# Recognition of a PqqD family protein by a nanobody

The target is a PqqD family protein from Bacteriovoracales, possibly a single domain of it: MQNLIETLNSLSFNEDEFVCNHEKENSITYVVPLSPSSEDIFEVKGLAYYFFNIIISSSKTKEKEIEKLHKVILEKYGIPEEKLLSDIDSFLKTAMEQKILVL

The starting binder is a 115-residue nanobody: QVQLQESGGGLVQPGGSLRLSCAASGSSGGDYSMGWYRQPPGKQREWVATISEDGKQHYADSVKGRFAISRDNAKNTVYLQMNDLKPEDTAVYYCNAVTFNFESWGQGTQVTVSS

The target site combines helical residues, including Leu47, Phe51, Tyr77 and the stretch from Lys83 to Phe91, with loops at Lys45–Gly46 and Gly78–Pro80. Initially, binder Tyr32 lies across target residues from Leu47 to Asp87. Binder Phe100 hydrogen-bonds to the backbone of target Leu47 and Ala48 and sets its ring among those two, Phe51, Leu84, Asp87, Ile88 and Phe91.

All structures and the effects of all edits are computed, not measured. Numbering is sequential along each chain, not by an antibody scheme. Each variant is built on and compared with the incumbent, the best design so far.

## 1. Tyr32Gly and Glu103Leu

With Tyr32Gly in CDR1 and Glu103Leu in CDR3, predicted affinity decreases sharply, and no reliable pose emerges. Glycine gives up tyrosine's broad packing and its hydrogen bond to target Asp87. Binder Glu103 has no stable contact to lose, but its replacement may also contribute.

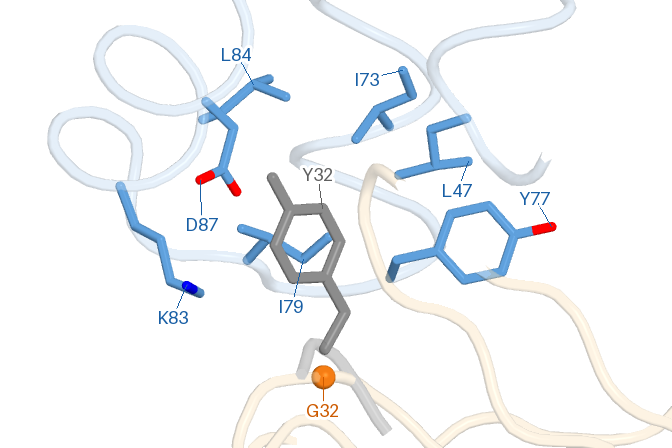
Tyr32Gly near target Leu47, Tyr77 and Asp87, with the old side chain gray, the new one orange and the target blue. These views use one predicted model apiece and draw its polar contacts as dashes; the discussion ignores those that don't recur across predictions.

## 2. Ser33Trp and Phe102Tyr

Ser33Trp in CDR1 with Phe102Tyr in CDR3 ranks lower. Tryptophan reaches beyond target Tyr77 to Ile79 and Lys83, but the pose shifts, and binder Tyr32 leaves target Leu47, Ile73 and Tyr77. Binder Tyr102 only grazes target Lys45, against which phenylalanine packs.

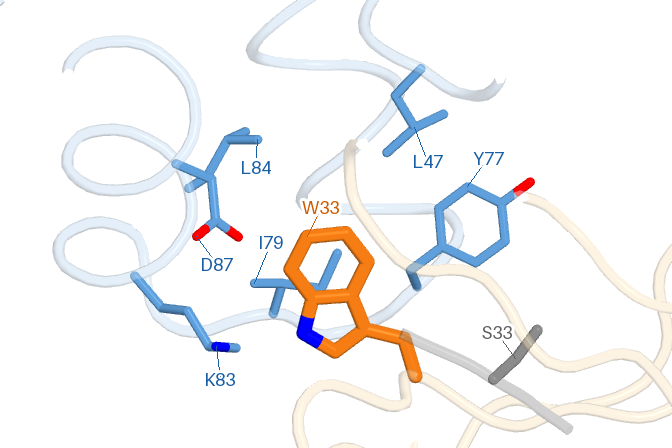
Ser33Trp near target Tyr77, Ile79 and Lys83.

## 3. Asp54His and Phe102Tyr

Pairing Asp54His in CDR2 with Phe102Tyr leaves predicted affinity essentially unchanged, so the incumbent stays. Histidine loses a marginal contact with target Tyr77 and Gly78, while tyrosine preserves the packing on target Lys45. Its tolerance here points to Ser33Trp as the likelier problem in variant 2.

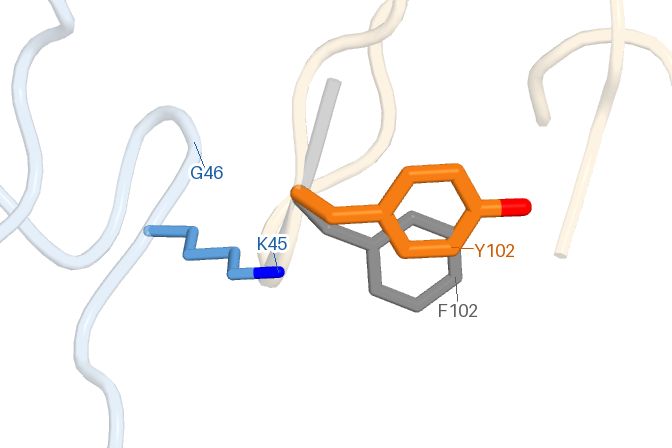
Phe102Tyr beside target Lys45 and Gly46.

## 4. His58Lys and Val98Ile

Predicted affinity increases with His58Lys in CDR2 and Val98Ile in CDR3, and this variant becomes the incumbent. Lysine packs against target Glu75 and Lys76, where histidine has no lasting contact. Isoleucine's extra carbon extends the contact from target Tyr77 to Gly46 and Leu47. Either edit could explain the gain.

Binder Tyr37 and Trp47 also engage target Lys76, and binder Asp31 forms a salt bridge with target Lys83. Binder Tyr32 again loses packing, so that loss is not necessarily costly.

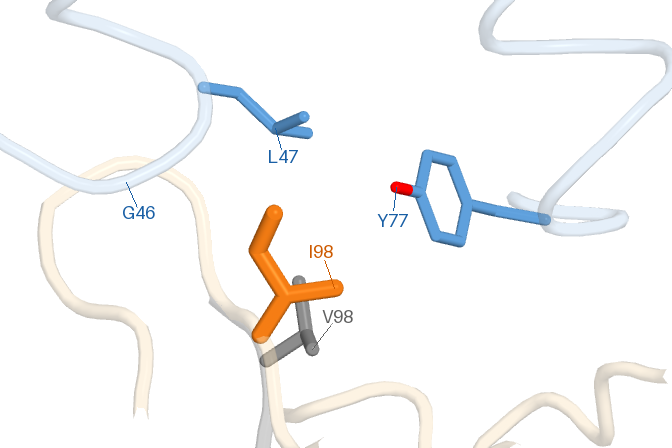
Val98Ile against target Gly46, Leu47 and Tyr77.

## 5. Thr50Asn and Thr99Asn

Thr50Asn in CDR2 with Thr99Asn in CDR3 ranks higher, and both are carried forward. Binder Asn50 still packs on target Tyr77 but lacks threonine's hydrogen bond to the target Lys76 backbone. Binder Asn99 keeps its backbone bond to target Leu47, and the salt bridge from binder Asp31 disappears. These contacts do not explain the improvement.

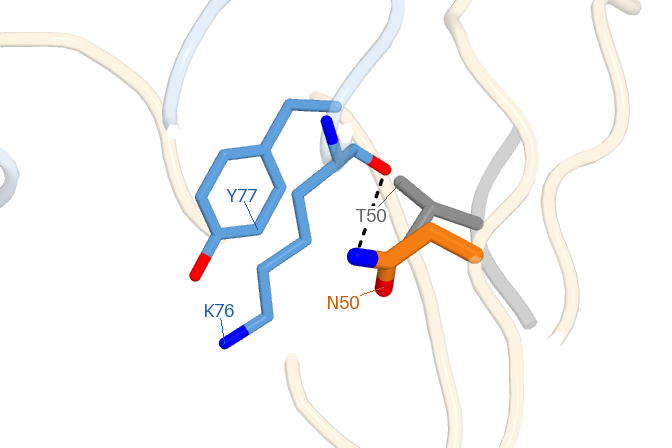
Thr50Asn beside target Lys76 and Tyr77.

## 6. Lys58Arg and Asn101Lys

The calculation disfavors Lys58Arg combined with Asn101Lys in CDR3. Arginine gains a hydrogen bond to the target Glu75 backbone but stops packing on Gly78. Binder Lys101 brings positive charge near target Lys45, which may be repulsive despite the faint contact.

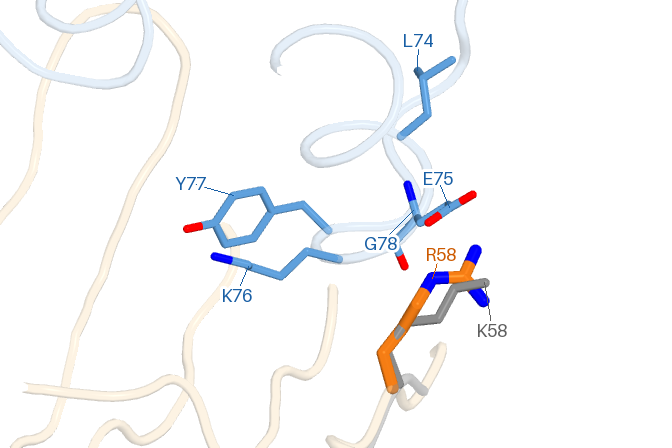
Lys58Arg near target Glu75, Lys76 and Gly78.

## 7. Asn50Met and Ser52Asn

Predicted affinity is lower with Asn50Met and Ser52Asn, both in CDR2. Methionine retains the packing on target Tyr77, and binder Asn52 adds a hydrogen bond to the target Gly78 backbone. The contacts leave the decline unexplained, though a new hydrogen bond must always repay the cost of shedding water.

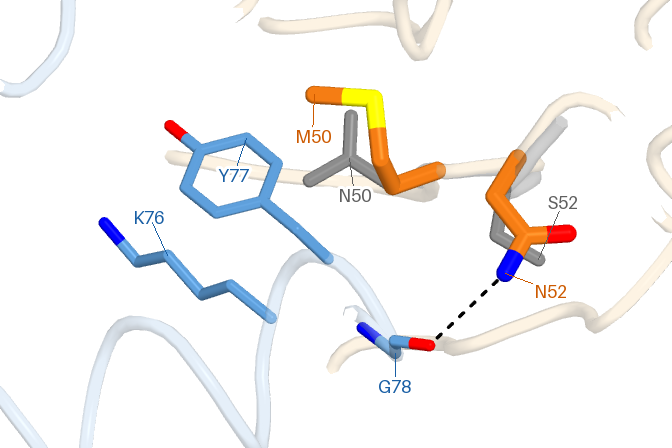
Asn50Met and Ser52Asn near target Lys76, Tyr77 and Gly78.

## 8. Phe100Tyr and Phe102Trp

The CDR3 edits Phe100Tyr and Phe102Trp rank about level with the incumbent and are not retained. Tyrosine reproduces phenylalanine's contacts in the largely hydrophobic pocket, and tryptophan, like the incumbent's Phe102, merely brushes target Lys45 and Gly46. Both positions appear to accept another aromatic ring.

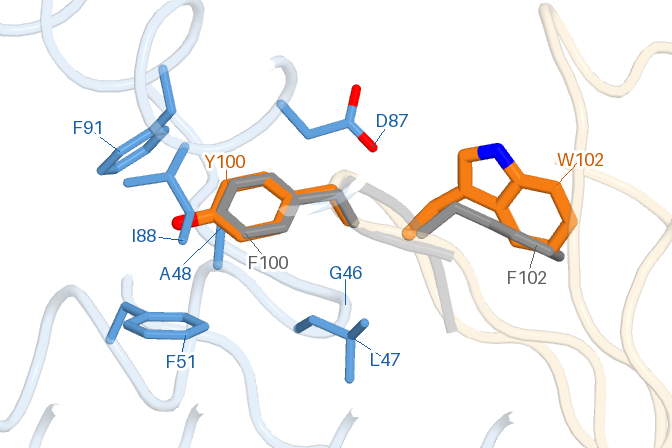
Phe100Tyr and Phe102Trp with target Gly46, Leu47, Phe51 and Phe91.

## 9. Ile98Leu and Phe102Leu

Ile98Leu with Phe102Leu decreases predicted affinity. Each leucine meets the same target residues as its predecessor: Gly46, Leu47 and Tyr77 for the first, and a trace of Lys45 and Gly46 for the second. Altered branching or the missing ring may matter, but the contacts cannot say.

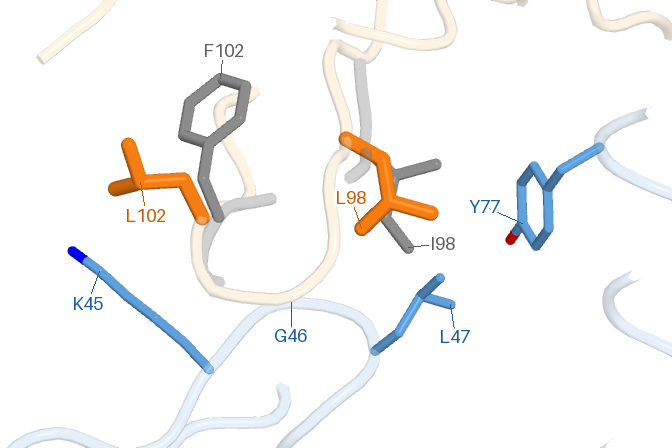
Ile98Leu and Phe102Leu near target Lys45, Leu47 and Tyr77.

## 10. Ser52Tyr and Asn101Glu

Ser52Tyr with Asn101Glu is favored by the calculation and becomes the incumbent. Serine hardly reaches the target, whereas tyrosine covers Gly78, Ile79 and Pro80, a loop whose glycine and proline suit a flat ring. Binder Ser33 gains a hydrogen bond to the target Tyr77 backbone. Glutamate may complement target Lys45, although no salt bridge appears.

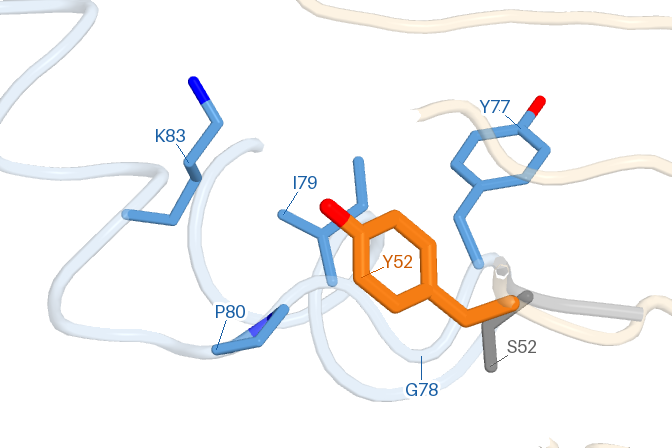
Ser52Tyr against target Gly78, Ile79 and Pro80.

## 11. Phe100Leu and Glu103Arg

Phe100Leu with Glu103Arg ranks far lower, and the binder cannot be placed with confidence. Leucine probably underfills the pocket around target Phe51 and Phe91. The charge reversal, at a position skimming target Ser27, Gly46 and Tyr50, may add to the loss.

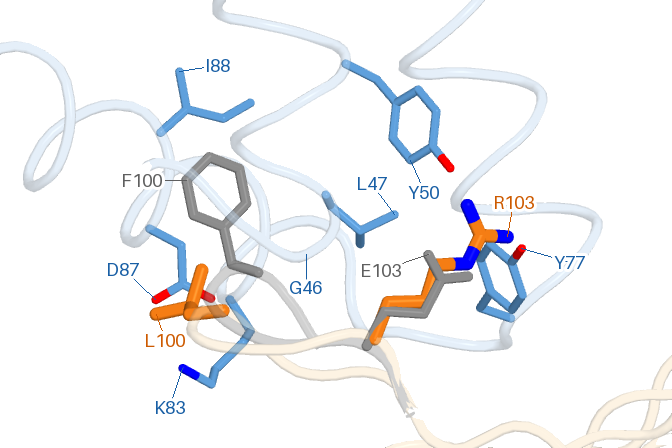
Phe100Leu and Glu103Arg laid onto the incumbent's pose, near target Leu47, Tyr50 and Ile88.

## 12. Tyr52Val and Phe102Arg

Predicted affinity decreases greatly with Tyr52Val and Phe102Arg. Valine keeps target Gly78 but misses Ile79 and Pro80, and binder Lys56 loses its own contact with Gly78. Arginine replaces a ring with positive charge near target Lys45, a second possible penalty.

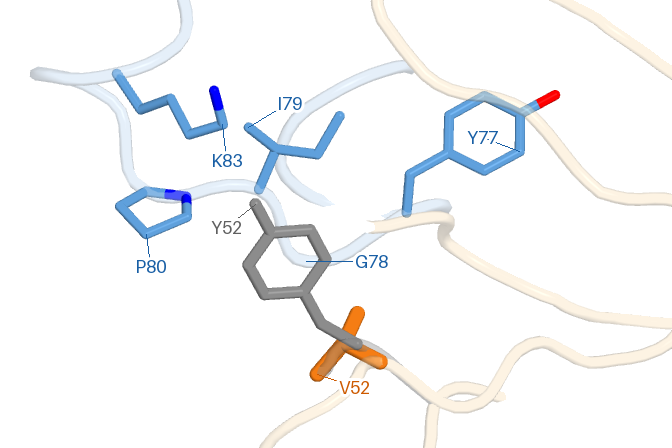
Tyr52Val beside target Gly78, Ile79 and Pro80.

## 13. Tyr52Ser and Phe100Met

Tyr52Ser together with Phe100Met ranks lower. Serine likewise packs only on target Gly78. Methionine preserves the backbone hydrogen bonds but no longer reaches target Leu84 or Phe91, suggesting that a flexible chain fills the pocket less well than a ring.

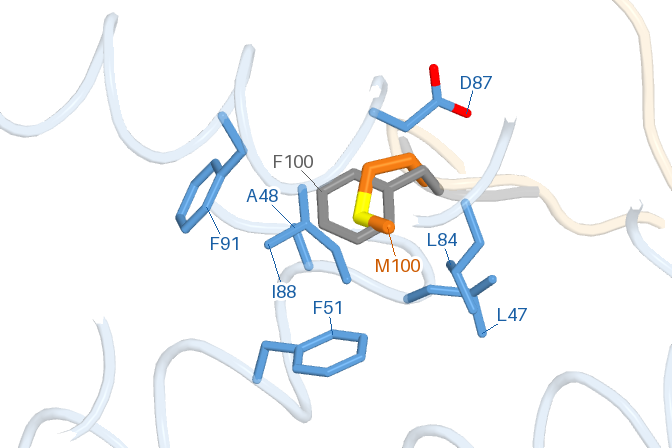
Phe100Met among target Phe51, Leu84 and Phe91.

## 14. Phe100Arg and Glu103Leu

For Phe100Arg with Glu103Leu, predicted affinity is much lower and the pose is unresolved. Burying a charge among hydrophobic target residues is probably costly, even with Asp87 nearby. However, all three variants without a reliable pose replace binder Glu103, so its role remains open.

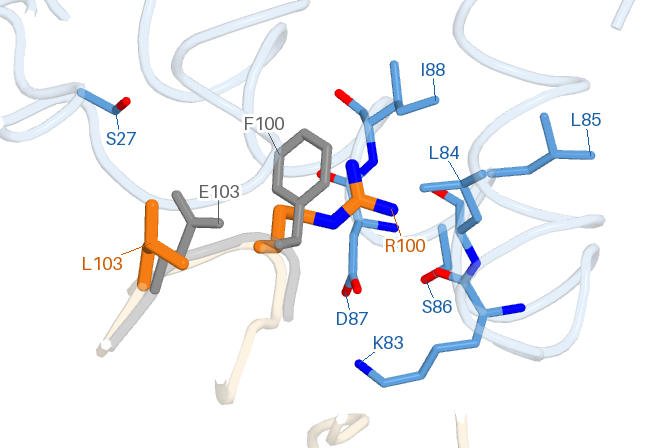
Phe100Arg and Glu103Leu laid onto the incumbent's pose, with target Ser27, Leu84, Asp87 and Ile88.

## 15. Tyr52Ile and Phe100Val

The calculation strongly disfavors Tyr52Ile with Phe100Val. Isoleucine packs on target Gly78 alone. Valine keeps the backbone bonds but loses packing on target Ala48, Phe51, Leu84 and Phe91, and binder Ser33, Lys56 and Lys58 also shed contacts. Hydrophobicity without reach seems insufficient.

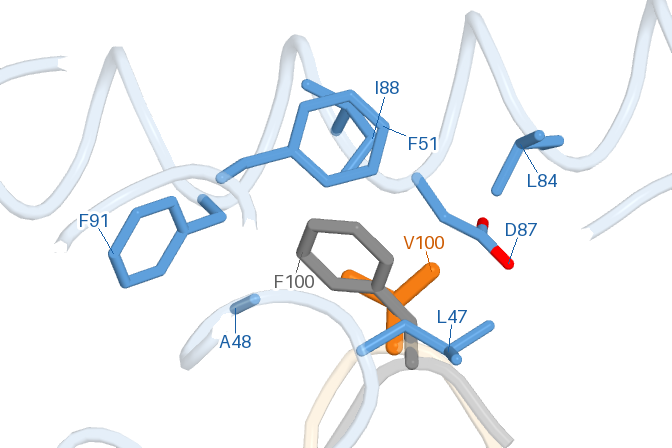
Phe100Val among target Leu47, Phe51, Ile88 and Phe91.

## 16. Asn50Ser and Phe102Met

Asn50Ser with Phe102Met ranks much lower. Serine stays on target Tyr77 and restores the hydrogen bond to the Lys76 backbone, while binder Lys58 loses target Glu75. Methionine remains peripheral. These small changes do not account for so large a decrease.

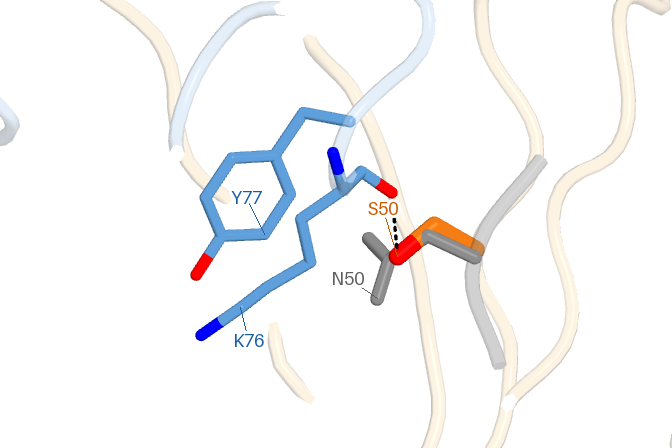
Asn50Ser beside target Lys76 and Tyr77.

## What the target asks of a binder

The best design is variant 10, which carries Thr50Asn, Ser52Tyr, His58Lys, Val98Ile, Thr99Asn and Asn101Glu. Its modelled interface is confident, and its predicted affinity is far higher than at the start.

Its sequence is: QVQLQESGGGLVQPGGSLRLSCAASGSSGGDYSMGWYRQPPGKQREWVANIYEDGKQKYADSVKGRFAISRDNAKNTVYLQMNDLKPEDTAVYYCNAINFEFESWGQGTQVTVSS

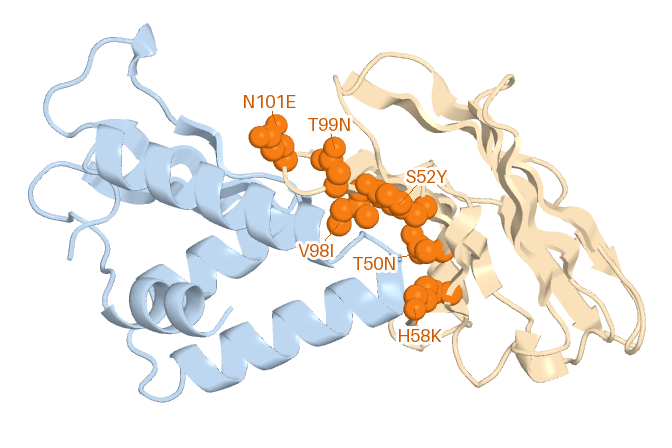
The final complex, with the target pale blue, the binder pale orange and side chains that differ from the start as orange spheres.

Because edits come in pairs, individual preferences are inferences. The predictions favor phenylalanine or tyrosine at binder position 100, filling the pocket lined by target Leu47, Phe51, Leu84, Ile88 and Phe91, with backbone bonds from binder residues 99 and 100 securing the loop. They also favor binder Tyr52 across target Gly78–Pro80, binder Ser33, Asn50 and Ile98 around target Tyr77, and binder Lys58 along target Glu75 and Lys76. Framework Tyr37 and Trp47 support this patch.

Variants rank lower when they shrink binder Tyr52, remove the ring at 100 or 102, place positive charge at 101 or 102, or replace Glu103. Across this site, the calculation tends to favor well-fitted packing over an additional hydrogen bond.